The target was the ribosomal subunit interface protein from Leucothrix, possibly a single domain of it, and the starting design was a helical minibinder of 86 residues. All structures and binding outcomes described here were computed, and none was measured in an assay.

Target sequence: MQTTIHSNDFTLTDALENFIKQQVSQSMAKCSDKIESLKIRLKDVNDPKQVKECSVEVRLAHQAPIVVSKRSDNAYASIREAVSRASRTTLRRVKKRRVKKAGLQL

Starting design: HNYGGLSRAEFERRVRRVLSNLRRIVRAGMSPREFVDEVIRQVPSLDAAERILDEMEARGFSDRYIDEAQERYSRVMLRRERRAAQ

Folding the sequences together gives this model.
Amino acid sequence: MQTTIHSNDFTLTDALENFIKQQVSQSMAKCSDKIESLKIRLKDVNDPKQVKECSVEVRLAHQAPIVVSKRSDNAYASIREAVSRASRTTLRRVKKRRVKKAGLQL
Amino acid sequence: HNYGGLSRAEFERRVRRVLSNLRRIVRAGMSPREFVDEVIRQVPSLDAAERILDEMEARGFSDRYIDEAQERYSRVMLRRERRAAQ
């Protein structure tokens, strides 16, 4: 699983980068073998001031990518929420695909 | 900040209205795509869509419905990002 962090015009401190890696490691562990790549984008949204946006794009083999975007006045919160949603959505999609192949009809 | 062009109070009011009507909206036969499009129309904020999907998960809505709604939301978000990037 390749993880890329993009932070154009956003100050990415070592503490924040480590937090992102920790969140990804903890939250994505159950589905990491199904994920080709993660792209995490951090953005300051100037309208309104001090809104921090974290976008997570999960790329899966032979499926549409999953995109999650969360905003908060706290960068740590936006990251935690975005990664958590991405993990839950990925797990559901992996589980749903396995059932569909087994059933064929329904 | 205007939440998708709305005041904070109006944004919260509309989000709460959608949340209070979730099961009725799904039972009325609205497809996941139609649901996401309607949410964005009522609350023109993709953040609202994520908040509403989170609540549907918490309330135990069908995994199939939620996954299809998330797929529509992801396509809208990717289209938005591509336009911003030119």
């Amino acid at each position: 699983m390749q993880t890329t962090i993009h932070s154009n015009d956003f100050t990415l401190t070592d503490a924040l980068e480590n937090f992102i890696k920790q969140q990804v490691s903890q939250s994505m562990a159950k589905c990491s073998d199904k994920i080709e790549s993660l792209k995490i984008r951090l953005k300051d949204v100037n309208d309104p001031k001090q809104v921090k946006e974290c976008s997570v794009e999960v790329r899966l083999a032979h499926q549409a990518p999953i995109v999650v975007s969360k905003r908060s006045d706290n960068a740590y919160a936006s990251i935690r929420e975005a990664v958590s949603r991405a993990s839950r959505t990925t797990l559901r999609r992996v589980k749903k695909r396995r059932v569909k192949k087994a059933g064929l009809q329904l | 900040h205007n939440y998708g062009g709305l005041s904070r109070a109006e944004f919260e009011r509309r989000v709460r209205r959608v949340l209070s009507n979730l099961r009725r909206i799904v039972r009325a036969g609205m497809s996941p795509r139609e649901f996401v499009d309607e949410v964005i129309r009522q609350v023109p904020s993709l953040d609202a869509a994520e908040r509403i999907l989170d609540e549907m998960e918490a309330r135990g809505f069908s995994d199939r419905y939620i996954d299809e709604a998330q797929e529509r939301y992801s396509r809208v978000m990717l289209r938005r990002e591509r336009r911003a990037a030119q």

The starting design could not be placed reliably on the target, so it had no defined interface. Each variant was made from the running best and compared with it.

## Variant 1: L78E

The L78E mutant showed diminished predicted binding. The substitution replaced a hydrophobic side chain in the binder's helix 4 with a charged one. Neither design docked convincingly, so the loss could not be traced to a contact.

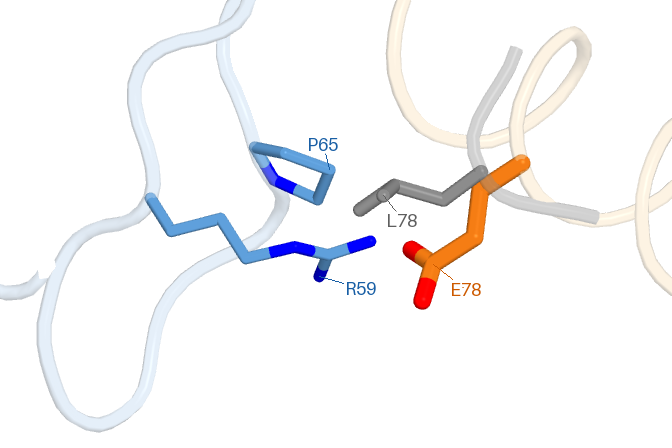
L78E near target Arg59 and Pro65, with the old binder overlaid on the new pose (old side chain gray, new orange, target residues blue). Dashes in these pictures mark polar contacts in a single prediction; only those that persist from model to model count as bonds in the text.

## Variant 2: D54H, R64A and E71D

Per the model, binding after D54H, R64A and E71D moved downward. The substitutions removed an acid from helix 3, and removed a positive charge and shortened an acid in helix 4. The placement remained uncertain, and their effects could not be separated.

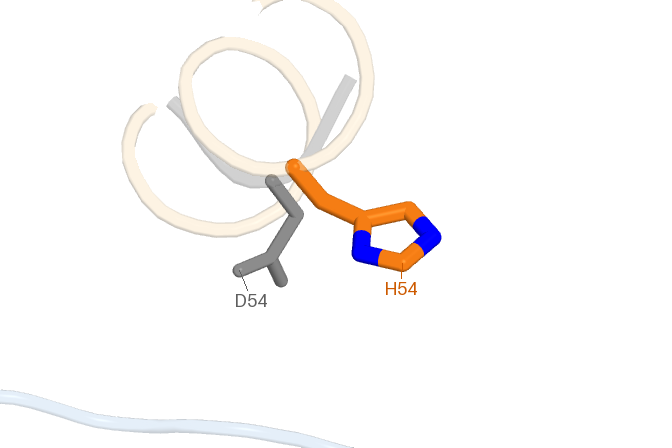
D54H, with the old binder overlaid on the new pose and no target residue close enough to draw.

## Variant 3: E57D

In the computational screen, E57D was predicted to weaken binding. This helix 3 substitution kept the negative charge but shortened its reach by a methylene group. No dependable contacts were available to explain the result.

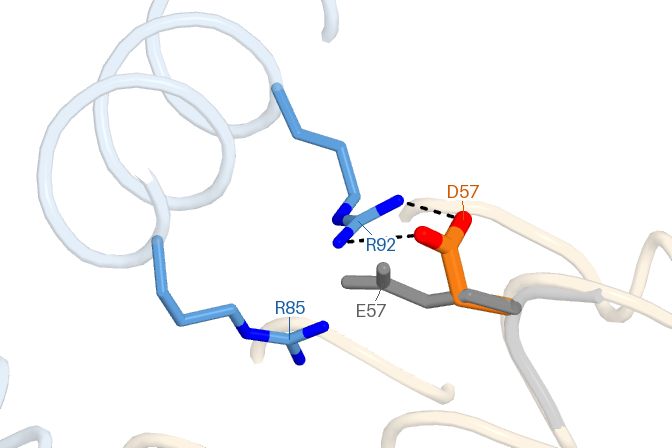
E57D near target Arg85 and Arg92, with the old binder overlaid on the new pose.

## Variant 4: L53R

In the L53R variant, the modelled interaction with the target was weakened. Arginine added positive charge in place of a helix 3 leucine. The binder still lacked a defined position, leaving the cause open.

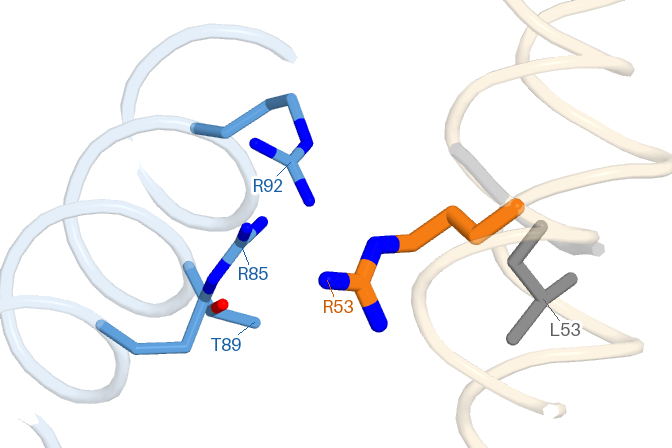
L53R near target Arg85, Thr89 and Arg92, with the old binder overlaid on the new pose.

## Variant 5: L78V

With L78V, predicted binding stayed about the same, and the starting design was retained. The docking was still unresolved, but the contrast with L78E suggested that this position tolerated a smaller hydrophobic residue better than an acid.

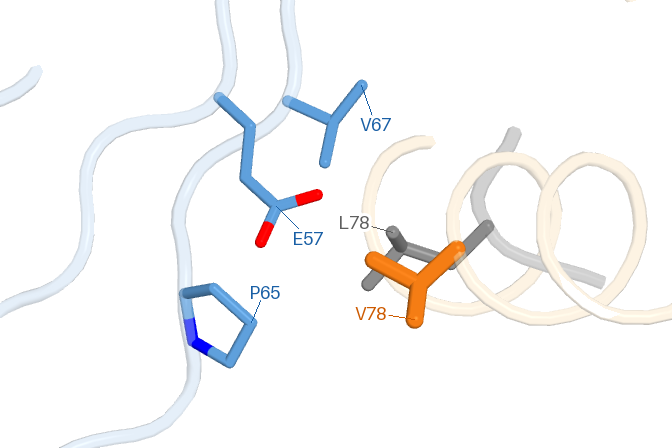
L78V near target Glu57, Pro65 and Val67.

## Variant 6: S74D

On computational assessment, S74D seemed to hurt binding. A carboxylate replaced a small, neutral hydroxyl in helix 4, and no reliable binding mode emerged to show why.

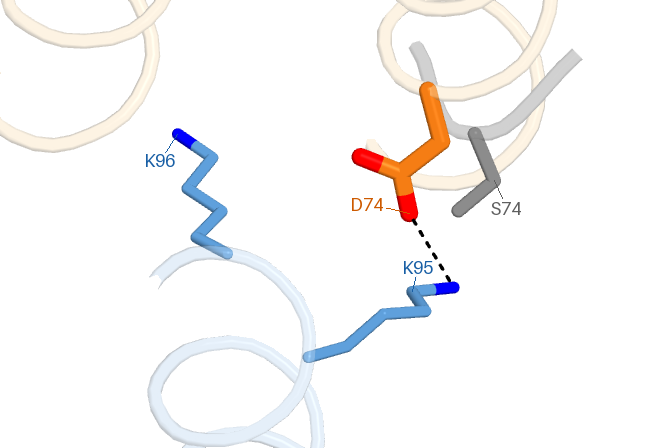
S74D near target Lys95 and Lys96, with the old binder overlaid on the new pose.

## Variant 7: L53G and E71Q

The mutant carrying L53G and E71Q had diminished predicted binding. Glycine removed a side chain from helix 3 and tends to destabilize helices, while glutamine neutralized an acid in helix 4. Either could have contributed, and the uncertain placement did not distinguish them.

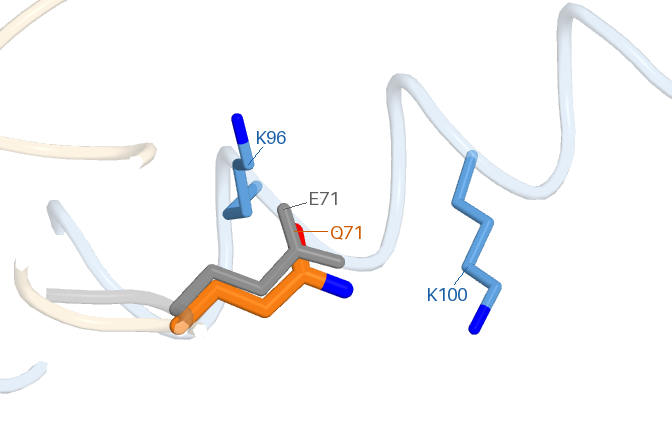
E71Q near target Lys96 and Lys100, with the old binder overlaid on the new pose.

## Variant 8: S74N

Modelled binding after S74N moved downward relative to the running best, again without a trustworthy pose. Because both aspartate and neutral asparagine fared worse than serine, size or backbone preference seemed a likelier cause than charge alone.

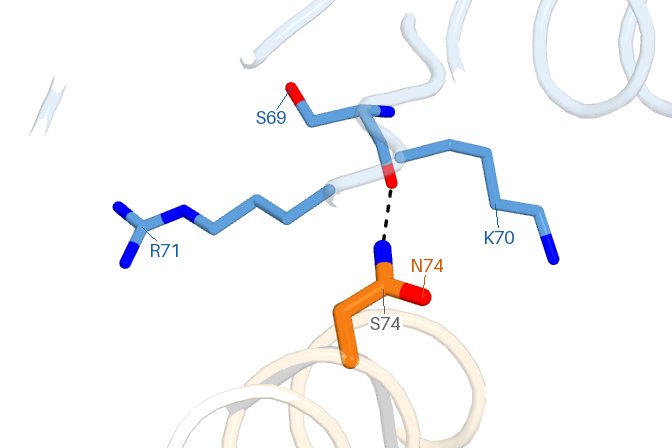
S74N near target Ser69, Lys70 and Arg71, with the old binder overlaid on the new pose.

## Variant 9: M77F

M77F was predicted to strengthen binding, and it became the running best. The binder now adopted a defined pose, with Phe77 in helix 4 resting against Val67 on a target strand. A rigid aromatic ring plausibly covered this hydrophobic spot better than flexible methionine and helped fix the helix in place.

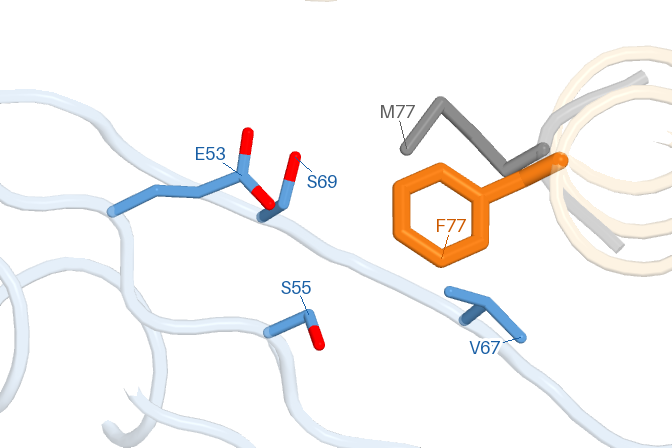
M77F near target Glu53, Ser55, Val67 and Ser69.

## Variant 10: D47E, L53M and L78Y

With D47E, L53M and L78Y, the computed interaction was greatly weakened and the defined pose was lost. In helix 3, binder Asp47 had formed a salt bridge with target Arg71, and Leu53 had only grazed target Arg85. Binder Leu78 had lain against target Pro65 and Val67. Tyrosine may have been too bulky for that patch, although no substitution was tested separately.

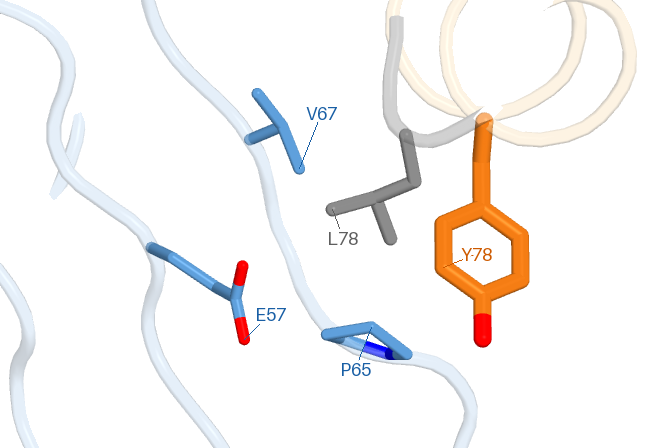
L78Y near target Glu57, Pro65 and Val67.

## Variant 11: Q70V and F77L

With Q70V and F77L, predicted binding went down and the placement became uncertain. In helix 4, binder Gln70 had donated a hydrogen bond to the backbone of target Val67 and contacted target Thr89. A valine side chain cannot make that bond, and leucine at position 77 removed the ring that had covered target Val67. Either loss could have loosened the helix.

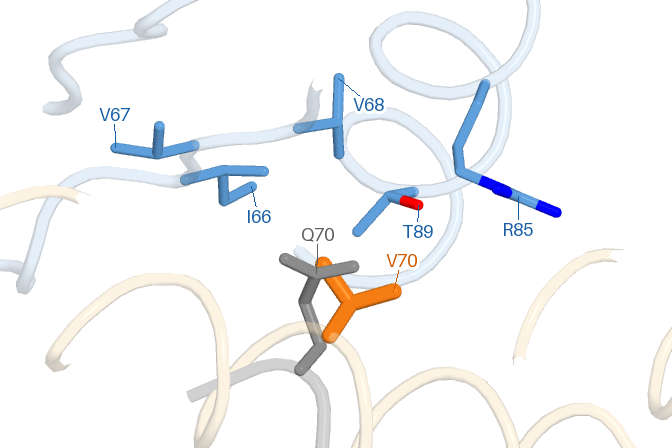
Q70V near target Ile66, Val67, Val68, Arg85 and Thr89.

## Variant 12: R72H

R72H appeared to help binding in the model and was carried forward. Neither residue at this helix 4 position touched the target consistently, but contacts shifted elsewhere. Binder Glu50 gained packing against target Val68, a hydrogen bond to the Ser69 backbone and a salt bridge with Arg85. Binder Asp47 and Asp67 lost salt bridges to target Arg71 and Arg92, respectively, and binder Tyr73 left target Val67.

The benefit was presumably indirect, perhaps arising from a slight repositioning or from reduced positive charge near a basic target surface.

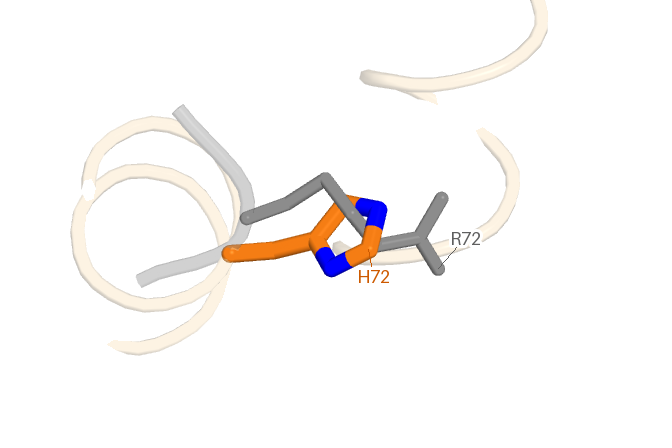
R72H, with no target residue close enough to draw.

## Variant 13: V18I and I25Y

The V18I and I25Y mutant showed greatly enhanced predicted binding and became the running best. Both positions lay in helix 1 and made no persistent target contact before or after. Elsewhere, binder Asp47 came to rest against target Arg71, and binder Glu68 paired with target Lys96. Target Ser69 lost its hydrogen bond from binder Glu50 and its contact with binder Phe77.

These shifts did not explain so large a gain. The larger side chains may have improved the binder's own packing, but neither could be credited individually.

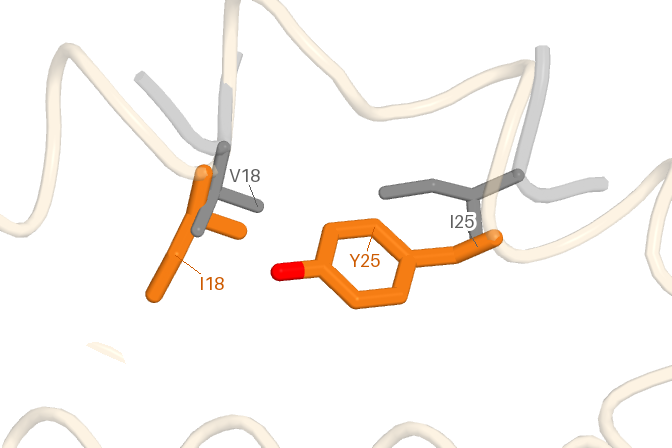
V18I and I25Y, with no target residue close enough to draw.

## Variant 14: Q70L, E71L and E81Y

Per the model, binding after Q70L, E71L and E81Y moved sharply downward, and the binder no longer docked reliably. Gln70 had hydrogen-bonded to target Arg85 and the Val67 backbone and touched Thr89. Binder Glu71 had contacted target Ala64 and formed a salt bridge with Arg97. Binder Glu81 had paired with target Arg41, though it also lay near the like-charged target Glu57.

Any relief of that repulsion was probably outweighed by stripping these polar interactions from helix 4.

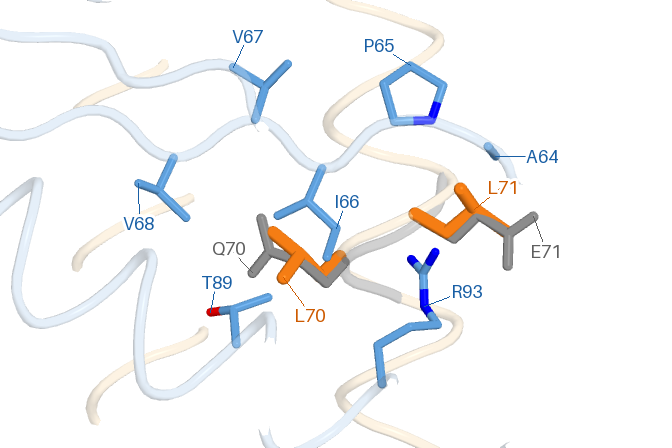
Q70L and E71L near target Ala64, Pro65, Ile66, Val67, Val68, Thr89 and Arg93, with the variant overlaid on the earlier design's pose.

## Variant 15: E57A and E71V

In the screen, E57A with E71V was predicted to weaken binding substantially. Binder Glu57 had formed salt bridges with Arg85, Arg88 and Arg92 along a target helix, whereas alanine made no lasting contact. Binder Val71 still touched target Ala64 but could not pair with Arg97. Binder Ile66 also lost contact with target Arg92, and binder Asp67 and Glu68 lost interactions with target Lys96.

Removing acids that faced such a basic surface was the likely cause, although the share of each substitution was unknown.

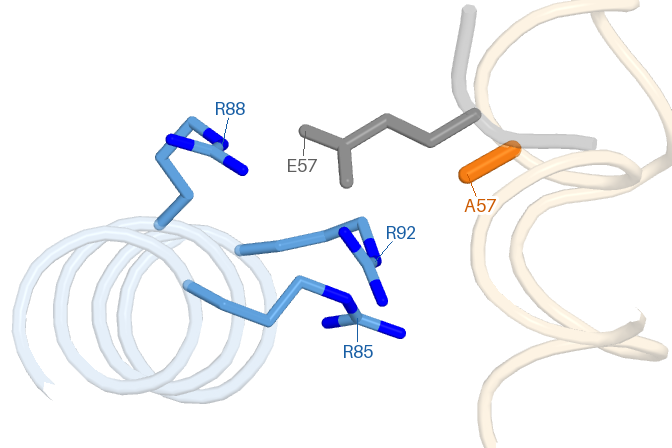
E57A near target Arg85, Arg88 and Arg92.

## Variant 16: D47E and D67W

In the D47E and D67W variant, the modelled interaction was much weaker, with no settled pose. Binder Asp47 had rested against target Arg71. Binder Asp67, in helix 4, had nestled among target Arg92, Arg93 and Lys96, forming salt bridges with Arg93 and Lys96. A bulky, uncharged tryptophan plausibly fitted poorly there. However, D47E had also been present in variant 10 and might have contributed to both declines.

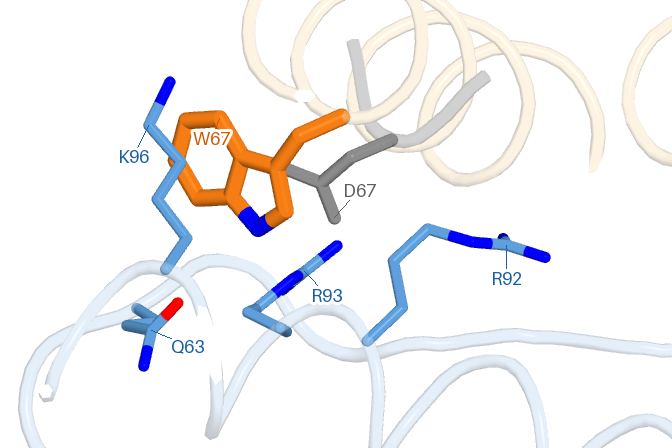
D67W near target Gln63, Arg92, Arg93 and Lys96.

## Variant 17: L53H and L78F

With L53H and L78F, predicted binding fell steeply and the docking became unreliable. Binder Leu53 had made only marginal contact with target Arg85, while Leu78 had packed against target Pro65 and Val67. As in variant 10, an aromatic residue at position 78 might have crowded this patch. Both variants also replaced Leu53, however, and every variant altering that leucine had fared worse, so a structural role for it was also plausible.

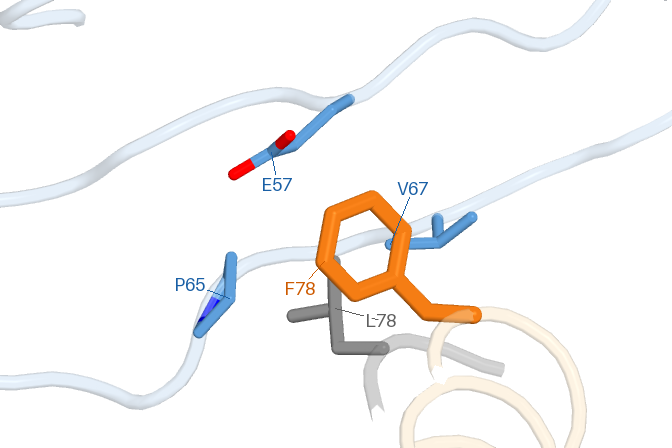
L78F near target Glu57, Pro65 and Val67.

## Variant 18: E57D, I66Q and D67N

Together, E57D, I66Q and D67N seemed to help computed binding, and all were carried forward. Binder Asp57 kept the salt bridges with target Arg88 and Arg92 but not that with Arg85. In helix 4, Gln66 preserved the packing of isoleucine against target Arg92 and added a hydrogen bond to it. Binder Asn67 gave up the interactions with target Arg93 and Lys96, instead lying against Arg92 and hydrogen-bonding to both its side chain and backbone. Salt bridges from binder Asp63 to target Arg92 and from binder Glu68 to target Lys96 were lost.

The polar network around Arg92 may have outweighed these losses. E57D alone had been unfavorable in the starting design, so its effect either depended on context or was offset here by the other substitutions.

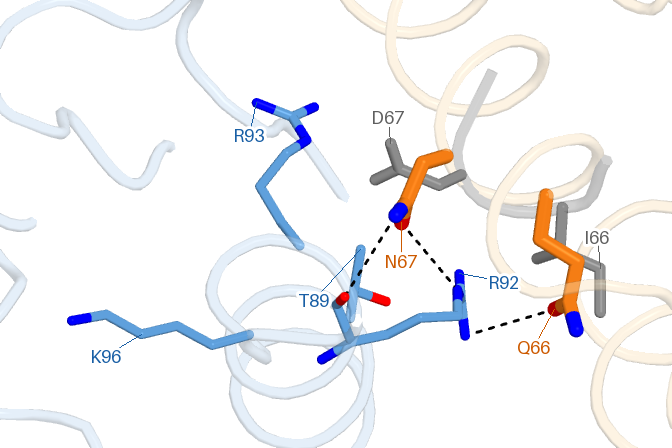
D67N and I66Q near target Thr89, Arg92, Arg93 and Lys96.

## Final design and target preferences

Variant 18 was the best design overall, carrying V18I, I25Y, E57D, I66Q, D67N, R72H and M77F. Its predicted binding was far better than that of the starting design, and its interface was modelled with confidence.

Final design: HNYGGLSRAEFERRVRRILSNLRRYVRAGMSPREFVDEVIRQVPSLDAAERILDEMDARGFSDRYQNEAQEHYSRVFLRRERRAAQ

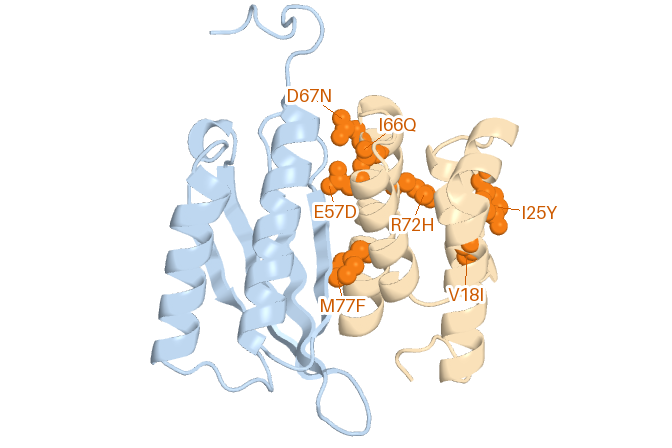
The final complex, with the target in pale blue, the binder in pale orange and side chains that differ from the start as orange spheres.

The predictions favored acidic residues along helix 3, facing the target's basic surface. Binder Glu50 paired with target Arg85, Asp54 with Lys70, Arg85 and Arg88, and Asp57 with Arg88 and Arg92, while Asp47 lay against Arg71. In helix 4, Asp63 and Glu81 paired with target Lys95 and Arg41, and Glu71 touched Ala64. Neutral amides at binder positions 66 and 67 suited target Arg92.

Against the target strand, the predictions favored an aromatic residue at binder position 77, covering Ser55, Val67 and Ser69, and a modest aliphatic residue at 78. Binder Gln70 and the small Ser74 supplied hydrogen bonds to the backbone of target Val67. Away from the interface, they favored His72 and the combination of Ile18 with Tyr25.

The predictions argued against an acid at position 78 and against aspartate or asparagine at 74. Mostly on the evidence of combined substitutions, they also disfavored replacing Leu53, lengthening Asp47, placing aromatic residues at 67 or 78, and exchanging Gln70 or the interface acids for hydrophobic side chains.